Scientist: The target is a GIY-YIG nuclease family protein from Aquificota, possibly just one domain: MPWVENKGLYILVLKLAKETTITIGKLGTFTFPPGTYCYVGQARAHLRQRLARHCRKNKPLRWHIDYLLPHVEMQAILLFPPNDTAECALAQQVAKKGGIPFPPRFGASDCRCPGHLIHFPAHHTHRILPTPTKSRNPLQVDSSIPKM

The starting design is a 68-residue minibinder: QEEFRPKRVIRFRFRNDGGEEEVVVALFSDDDPRFDHEEFRRLLREARRRGRSAIQAALDYVLSIILR

Computed backbone of the complex, before any changes:
């Protein structure tokens, strides 16, 4: 398992269906536009417990993300090997795909980056260069293909 | 206490100079048609074959679904 040492980088992929005004601890009160939010985090220990806590409804509010989670639907979690210096870089890479760090400094109390929550508007495709749109036929890829 | 309980888990393991690494996508919706795990595995295999980062390939795939 990628968390045998129980640590790693992760991205929470979250959907906010409607504009919502939320007070995020001491960071401020913000009106969150609808769309997809990607939250970049890292656990140096107890990764599984951290992820379970993100999925839990009833918990003390300690981190910025705790104030947002009750309002969104968790779509996916991406898990990556640990890298102590990569959390901010990963957040910036997500933003470079066309997202906007919002609110500023969300989840960034221990670093200098613009924030670890990245917003992609529901109409984001207007801001991306057109790619050829084609219907994707189901591709039959053998899932048993050996890892080399 | 609630546990981390995804509906579907897609794992891709690969070997590099530092040993084995793994990229995981955990899905929380029932059969979400936007996330095709066979397509995901294919894209990660292609990325590895071409020397691309598996992290970047996984990110690109997920964002391509979201941003479509």
């Amino acid at each position: 398992m990628p968390w045998v040492e129980n640590k790693g980088l992760y991205i929470l992929v979250l959907k906010l269906a409607k504009e919502t005004t939320i007070t995020i601890g001491k960071l401020g009160t913000f009106t969150f536009p609808p769309g997809t939010y990607c939250y970049v985090g890292q656990a140096r220990a107890h990764l599984r417990q951290r992820l379970a806590r993100h999925c839990r409804k009833n918990k003390p509010l300690r981190w910025h993300i705790d104030y947002l989670l009750p309002h969104v639907e968790m779509q996916a979690i991406l898990l990556f090997p640990p890298n102590d210096t990569a959390e901010c870089a990963l957040a910036q890479q997500v933003a470079k795909k066309g997202g906007i760090p919002f609110p500023p400094r969300f989840g960034a109390s221990d670093c200098r980056c613009p924030g670890h929550l990245i917003h992609f508007p529901a109409h984001h495709t207007h801001r991306i260069l057109p790619t050829p749109t084609k219907s994707r036929n189901p591709l039959q890829v053998d899932s048993s293909i050996p890892k080399m | 206490q609630e546990e981390f309980r995804p509906k579907r888990v897609i794992r891709f393991r690969f070997r590099n100079d530092g040993g084995e690494e793994e990229v995981v996508v955990a899905l929380f919706s029932d059969d979400d048609p936007r996330f095709d795990h066979e397509e995901f595995r294919r894209l990660l295999r292609e990325a590895r074959r071409r020397g691309r980062s598996a992290i970047q390939a996984a990110l690109d795939y997920v964002l391509s679904i979201i941003l479509r």

How does it sit?

Colleague: Every structure and outcome here is a computer prediction, not a laboratory measurement. The binder's second strand runs alongside a target strand, with Val24, Ala26 and the following loop's Phe28 making backbone hydrogen bonds to the target's Leu79, Ile77 and Gln75. Its second helix covers the target's Leu78, Phe80, Val94 and Lys97, while its Phe4 reaches the target's Trp3 and Leu51.

Scientist: Take that as the baseline. What about replacing the binder's Ala26 to Pro, Phe28 to Ser and, in the first helix, Arg41 to Phe?

Colleague: That is predicted to weaken binding, with no reliable placement. Proline lacks the amide hydrogen for strand pairing with the target's Ile77, and serine cannot fill Phe28's place against Cys55 and Met74 through Ile77. Either could matter; Arg41 has no lasting contact.

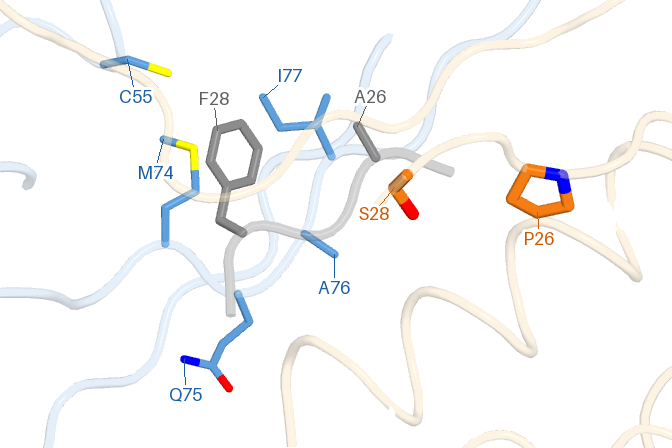
Phe28 to Ser and Ala26 to Pro near the target's Cys55 and Met74 through Ile77, with old side chains gray, new ones orange and target residues blue. Throughout, dashed lines are the polar contacts of just the one model drawn; the text goes by what most predictions agree on, which may be fewer bonds.

Scientist: Glu21 to Ile, in the second strand?

Colleague: It comes out behind in the prediction, and its position is uncertain. Glu21 rests against the target's Pro81, which hardly explains why isoleucine fares worse.

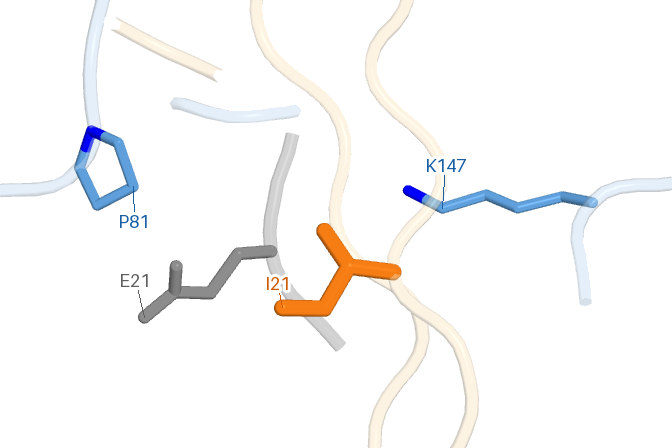
Glu21 to Ile beside the target's Pro81 and Lys147.

Scientist: Arg15 to Glu, in the first strand, with Phe28 to Tyr?

Colleague: The pair is predicted to be harmful, leaving no dependable pose. Arg15 has no regular partner. Tyrosine's hydroxyl may fit poorly by the target's Cys55 and Met74, though the charge reversal could also contribute.

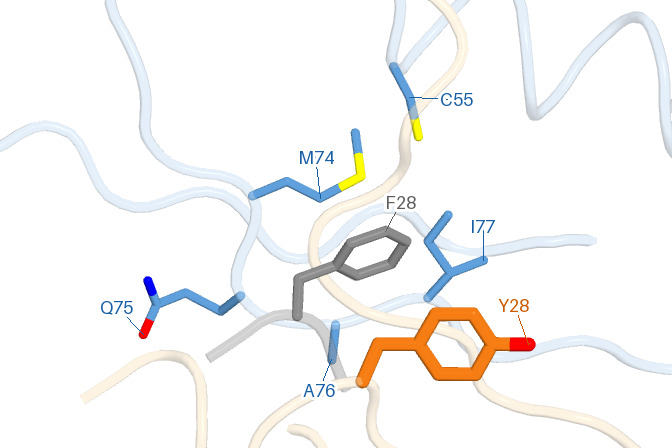
Phe28 to Tyr against the target's Cys55 and Met74 through Ile77.

Scientist: Ile10 to Val, in the first strand, and Leu67 to Arg, in the second helix?

Colleague: This design is predicted to bind more tightly and becomes the baseline. Position 10 stays off the interface, and arginine gives up leucine's contacts with the target's Phe120, His124 and Ile128. The binder shifts, bringing its Leu59 against the target's Leu78, so better seating may account for the gain.

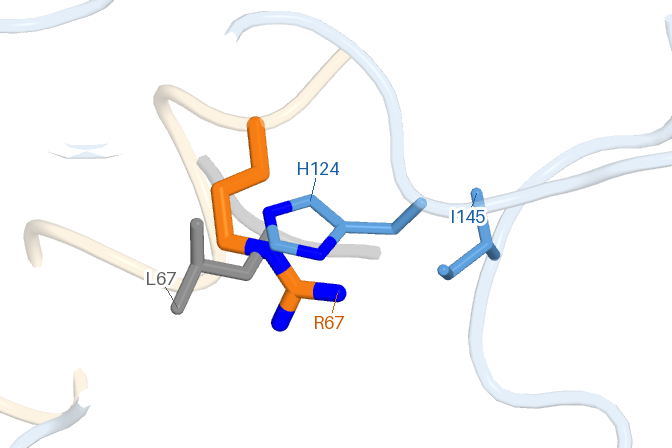
Leu67 to Arg near the target's His124 and Ile145.

Scientist: Leu27 to Met, in the second strand, and Ile55 to Leu, in the second helix?

Colleague: They are predicted to weaken binding greatly. Position 27 still only grazes the target's Gln75, while Leu55 keeps Phe80 and adds Leu90. The binder moves, gaining contacts elsewhere but losing those with the target's Met1 and Gln93. None of this clearly explains so large a drop.

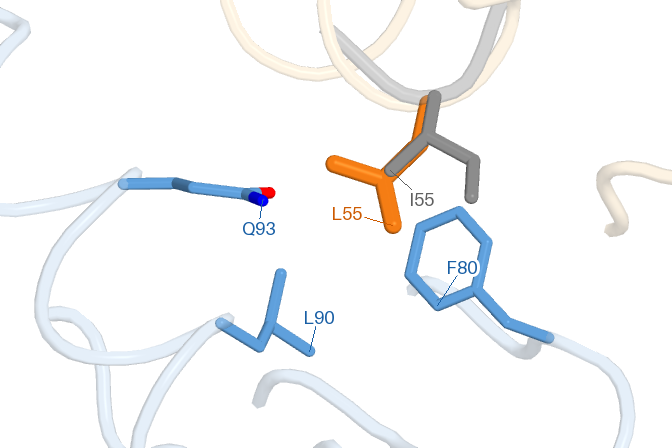
Ile55 to Leu among the target's Phe80, Leu90 and Gln93.

Scientist: Glu2 to Pro, in the opening loop?

Colleague: It is predicted to be damaging. Glu2 skims the target's Ala52 and Cys55 through Lys57; proline brushes only Arg56, and the pose shifts. Proline's rigidity, or the loss of negative charge near basic residues, may be responsible.

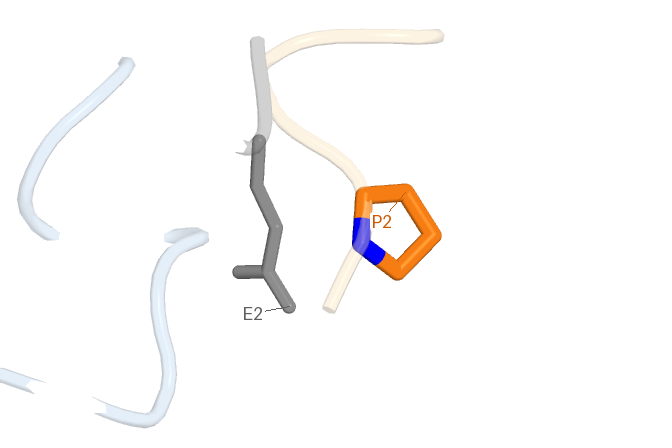
Glu2 to Pro, with no target residue close enough to draw.

Scientist: Asp31 to Ser, in the loop after the second strand?

Colleague: That is predicted to be helpful, so Ser31 joins the baseline. Neither residue touches the target consistently here, leaving the gain unexplained.

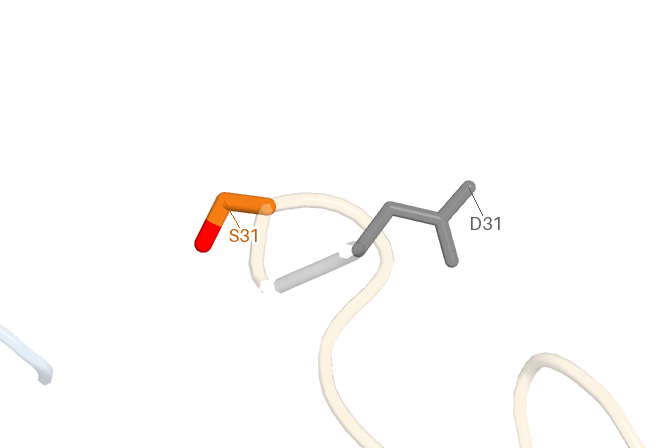
Asp31 to Ser, with no target residue within drawing range.

Scientist: Phe4 to Leu, in the opening loop, and Val23 to Ile, in the second strand?

Colleague: They are predicted to be tolerated, with no real gain, and the baseline stays. Leucine trades the target's Trp3, Leu51, Ala52 and Ile77 for Cys55 as the binder shifts. Isoleucine, branched and nonpolar like valine, keeps the contact with Phe80.

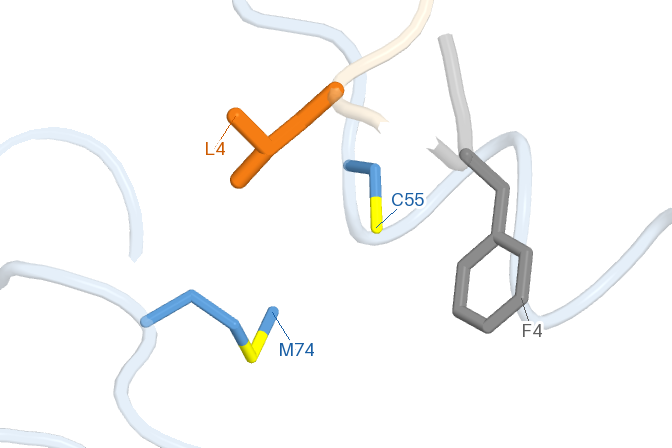
Phe4 to Leu near the target's Cys55 and Met74.

Scientist: Glu3 to Val, in the opening loop, and Leu59 to Tyr, in the second helix?

Colleague: The design is predicted to bind far more weakly, without a trustworthy pose. Glu3 lies against the target's Arg56, and Leu59 against Ile11 and Val94. Removing an acid beside arginine could hurt, as could burying a hydroxyl among nonpolar residues.

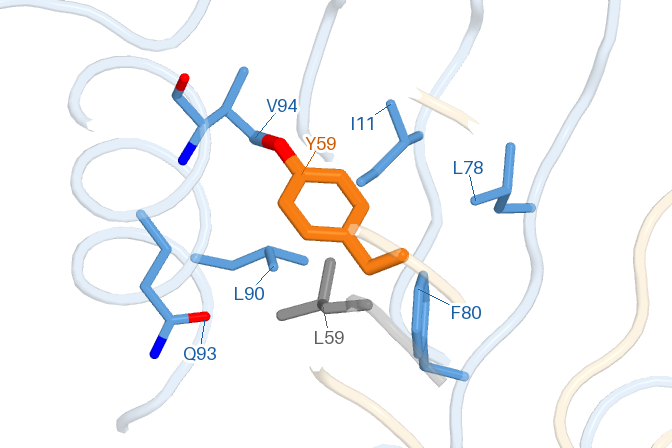
Leu59 to Tyr among the target's Ile11, Leu78, Phe80 and Val94.

Scientist: Val24 to Phe, in the second strand, with Phe28 to Tyr?

Colleague: These come out far behind in the prediction, with no settled placement. Val24 both pairs with and leans on the target's Leu79, where a ring may crowd the strands. Tyrosine again alters the contact around Met74, so the cause is ambiguous.

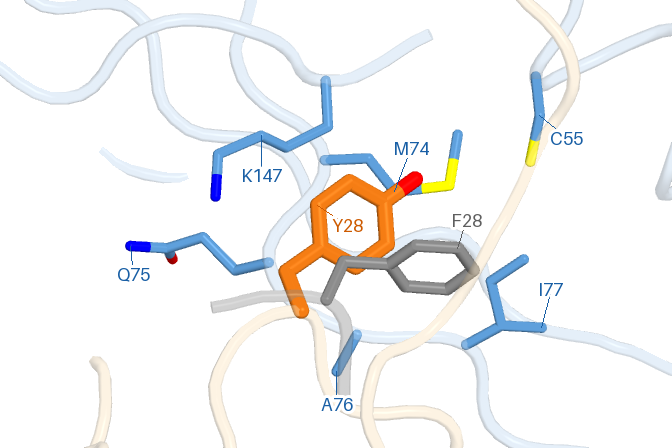
Phe28 to Tyr beside the target's Cys55, Met74 through Ile77, and Lys147.

Scientist: Arg5 to Trp, in the opening loop, and Arg13 to Pro, in the first strand?

Colleague: They are predicted to be very damaging, and the pose becomes uncertain. Arg5 has no stable contact and Arg13 only brushes the target's Met1, so proline may instead be disrupting the binder's own sheet.

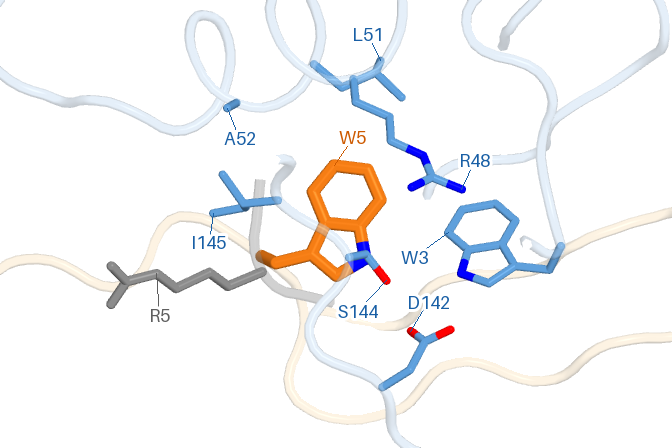
Arg5 to Trp near the target's Trp3, Arg48, Leu51 and Ala52.

Scientist: Phe28 to Leu and Ile55 to Asn?

Colleague: This is predicted to weaken binding. The binder shifts, and Leu28 retains only the target's Met74, losing even the backbone bond to Gln75. Asn55 still meets Phe80, but a polar amide probably suits that ring less well.

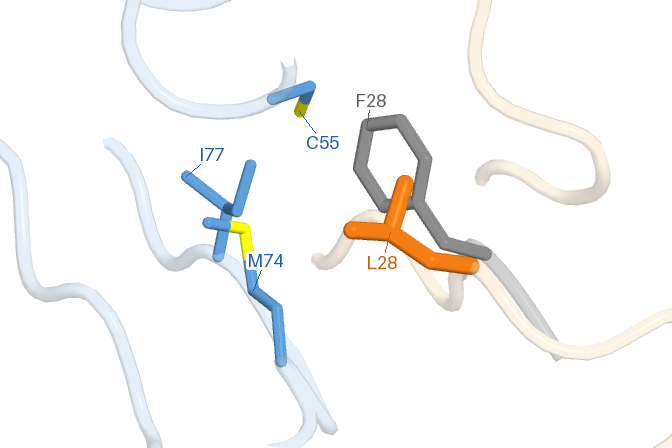
Phe28 to Leu by the target's Cys55, Met74 and Ile77.

Scientist: Asp32 to Met, in the loop after the second strand, and Arg68 to His, at the tail?

Colleague: The pair is predicted to be advantageous, and both enter the baseline. Neither old residue has a steady partner. Met32 now lies against the target's Gln75, as does the binder's Ser29, while His68 grazes the target's His123. Broader coverage of Gln75 may help, though the replacements are not separated.

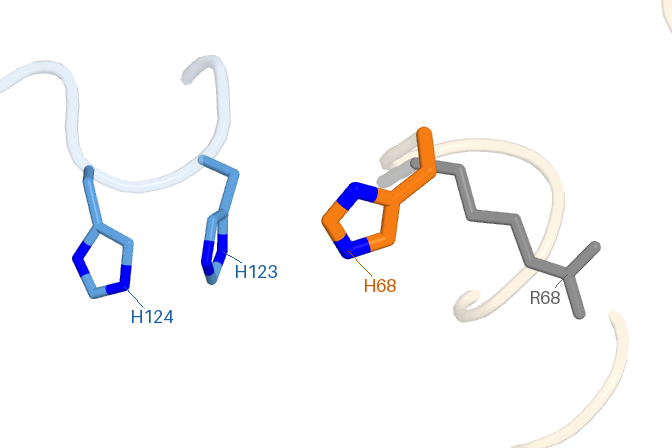
Arg68 to His near the target's His123 and His124.

Scientist: Phe28 to Asn and, in the second helix, Leu63 to Tyr?

Colleague: They are predicted to be very harmful, with no credible pose. Small, polar asparagine is unlikely to reproduce Phe28's broad contact, and tyrosine may crowd Leu63's place against the target's Lys97 and Phe120.

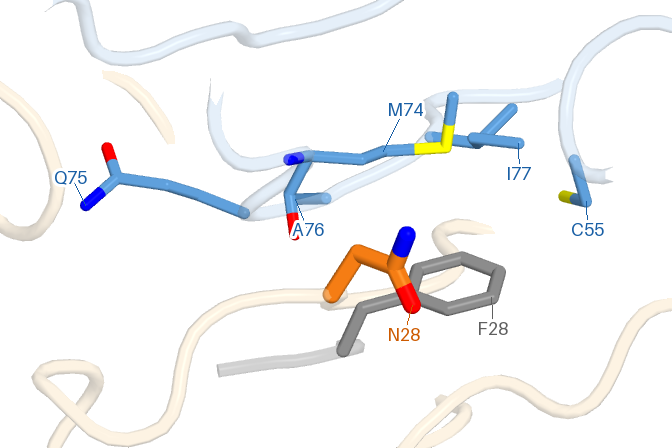
Phe28 to Asn facing the target's Cys55 and Met74 through Ile77.

Scientist: Phe4 to His, Leu27 to Glu and Leu63 to Val?

Colleague: This design is predicted to bind much more weakly. The pose shifts, and histidine loses the target's Trp3, Leu51 and Ile77 without finding another partner. Glu27 still skims Gln75 and Ala76, and Val63 keeps Lys97 and Phe120. Greater polarity at position 4 is one plausible cause.

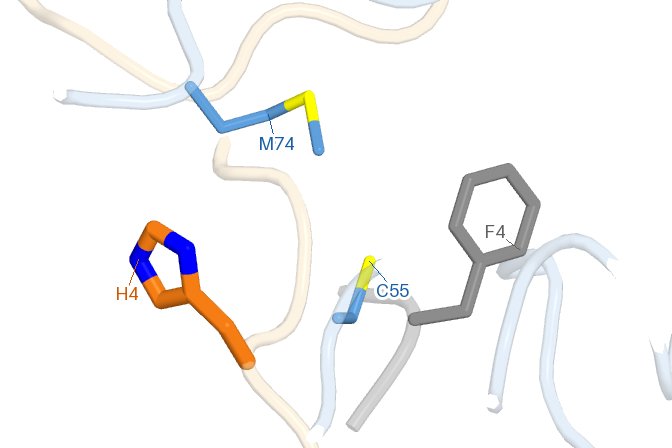
Phe4 to His near the target's Cys55 and Met74.

Scientist: Pro6 to Ile in the opening loop, Val62 to Ile in the second helix, and His68 back to Arg?

Colleague: They come out behind in the prediction. Ile62 adds the target's Val13 to its Leu78 contact, while Ile6 and Arg68 make no lasting contact. The binder's Phe4 leaves the target's Trp3, Leu51 and Ile77 for Cys55 and Lys57, perhaps because removing proline loosens the loop.

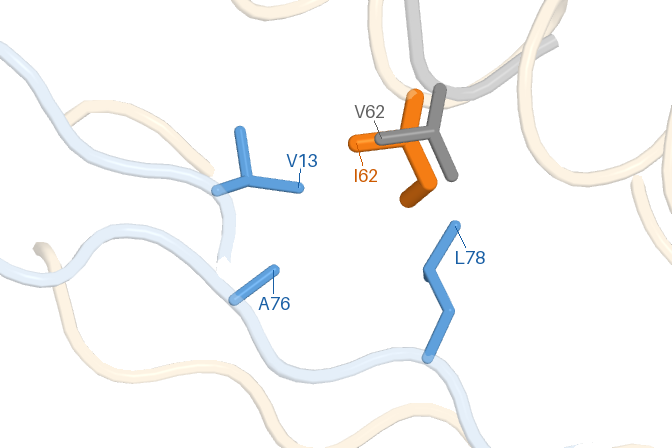
Val62 to Ile among the target's Val13, Ala76 and Leu78.

Scientist: Val24 to Thr?

Colleague: It is predicted to weaken binding sharply, leaving the placement unresolved. Threonine has nearly valine's shape but swaps a methyl for a hydroxyl, suggesting that the contact with the target's Leu79 needs to be nonpolar.

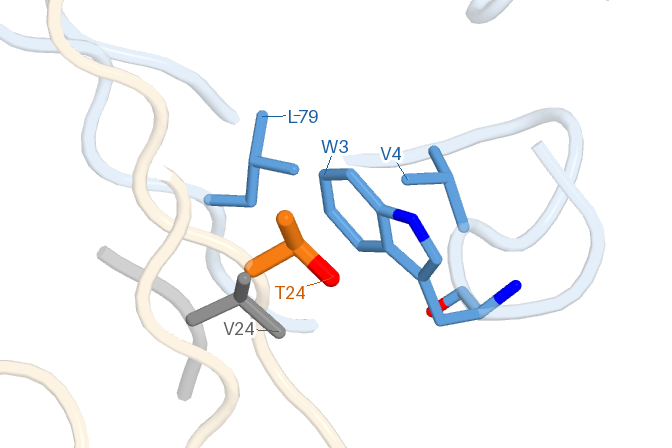
Val24 to Thr beside the target's Trp3, Val4 and Leu79.

Scientist: Glu2 to Asn and Ala26 to Leu?

Colleague: They are predicted to be harmless but no better, so neither is kept. Position 2 has no regular contact either way. Leu26 preserves the backbone bond to the target's Ile77 and adds side-chain contact with Ile77 and Leu79. The binder's Phe4 loses Ile77, possibly offsetting that.

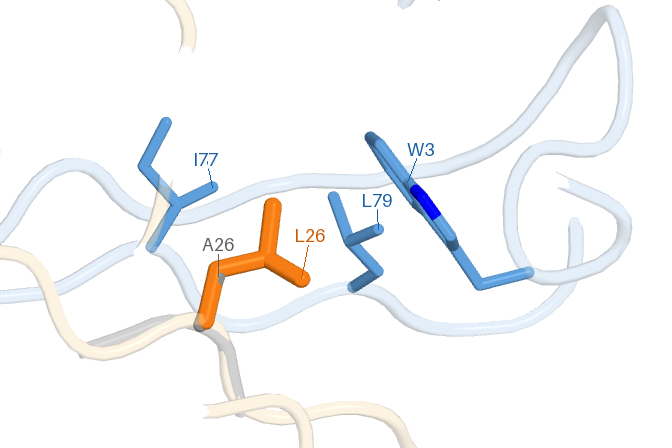
Ala26 to Leu near the target's Trp3, Ile77 and Leu79.

Scientist: Ala26 to Leu with, in the second helix, Ala58 to Thr and Leu59 to Phe?

Colleague: This is predicted to strengthen binding, and all are kept. Leu26 again covers the target's Ile77 and Leu79, and Thr58 rests on Phe80, which alanine only grazes. Phe59 retains Ile11, Val94 and Lys97 and adds Cys38 and Phe120, though the binder's Leu63 loses Lys97. The ring plausibly fills this largely nonpolar pocket better, but its share is not isolated.

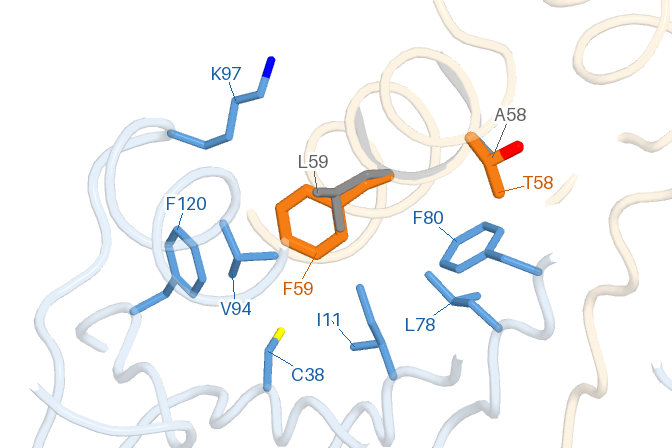
Leu59 to Phe and Ala58 to Thr among the target's Ile11, Cys38, Phe80, Val94 and Phe120.

Scientist: Which design is best overall?

Colleague: That one, which comes out far ahead of the start in the prediction and has a confidently modelled interface: QEEFRPKRVVRFRFRNDGGEEEVVVLLFSDSMPRFDHEEFRRLLREARRRGRSAIQATFDYVLSIIRH

It carries Val10, Leu26, Ser31, Met32, Thr58, Phe59, Arg67 and His68.

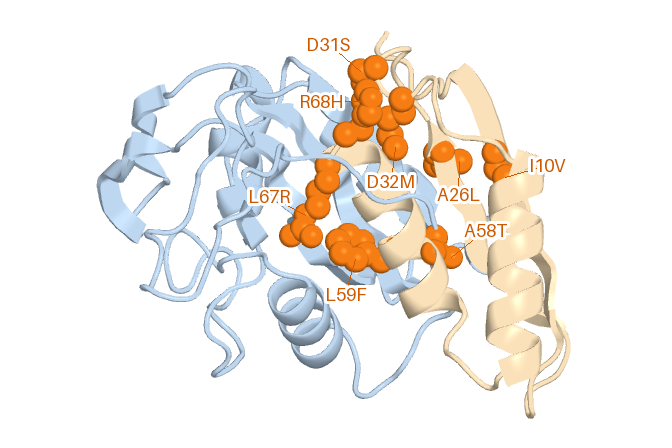
The final complex, with the target pale blue, the binder pale orange and side chains that differ from the start as orange spheres.

Scientist: So what does this target want from a binder?

Colleague: The predictions favor a strand paired with the target's Gln75, Ile77 and Leu79, carrying compact, nonpolar Val24, with room for Leu26 and with Phe28 beside the target's Cys55 and Met74. The following loop supplies hydrogen bonds, from Ser29 to the target's Glu73 and from Ser31 to Gln75.

On the binder's helix, they favor Ile55 and Thr58 against the target's Phe80, Phe59 in the pocket by Ile11 and Val94, aliphatic residues at 62 and 63, and acidic Asp60 bridging to the target's Lys97. They also favor keeping the binder's Glu21 and a hydrophobic residue at position 4.

They disfavor a polar residue at 24 and proline at 2. From combined replacements, and so less certainly, they also disfavor proline in the strands, tyrosine at 59 or 63, and every alternative tried for Phe28.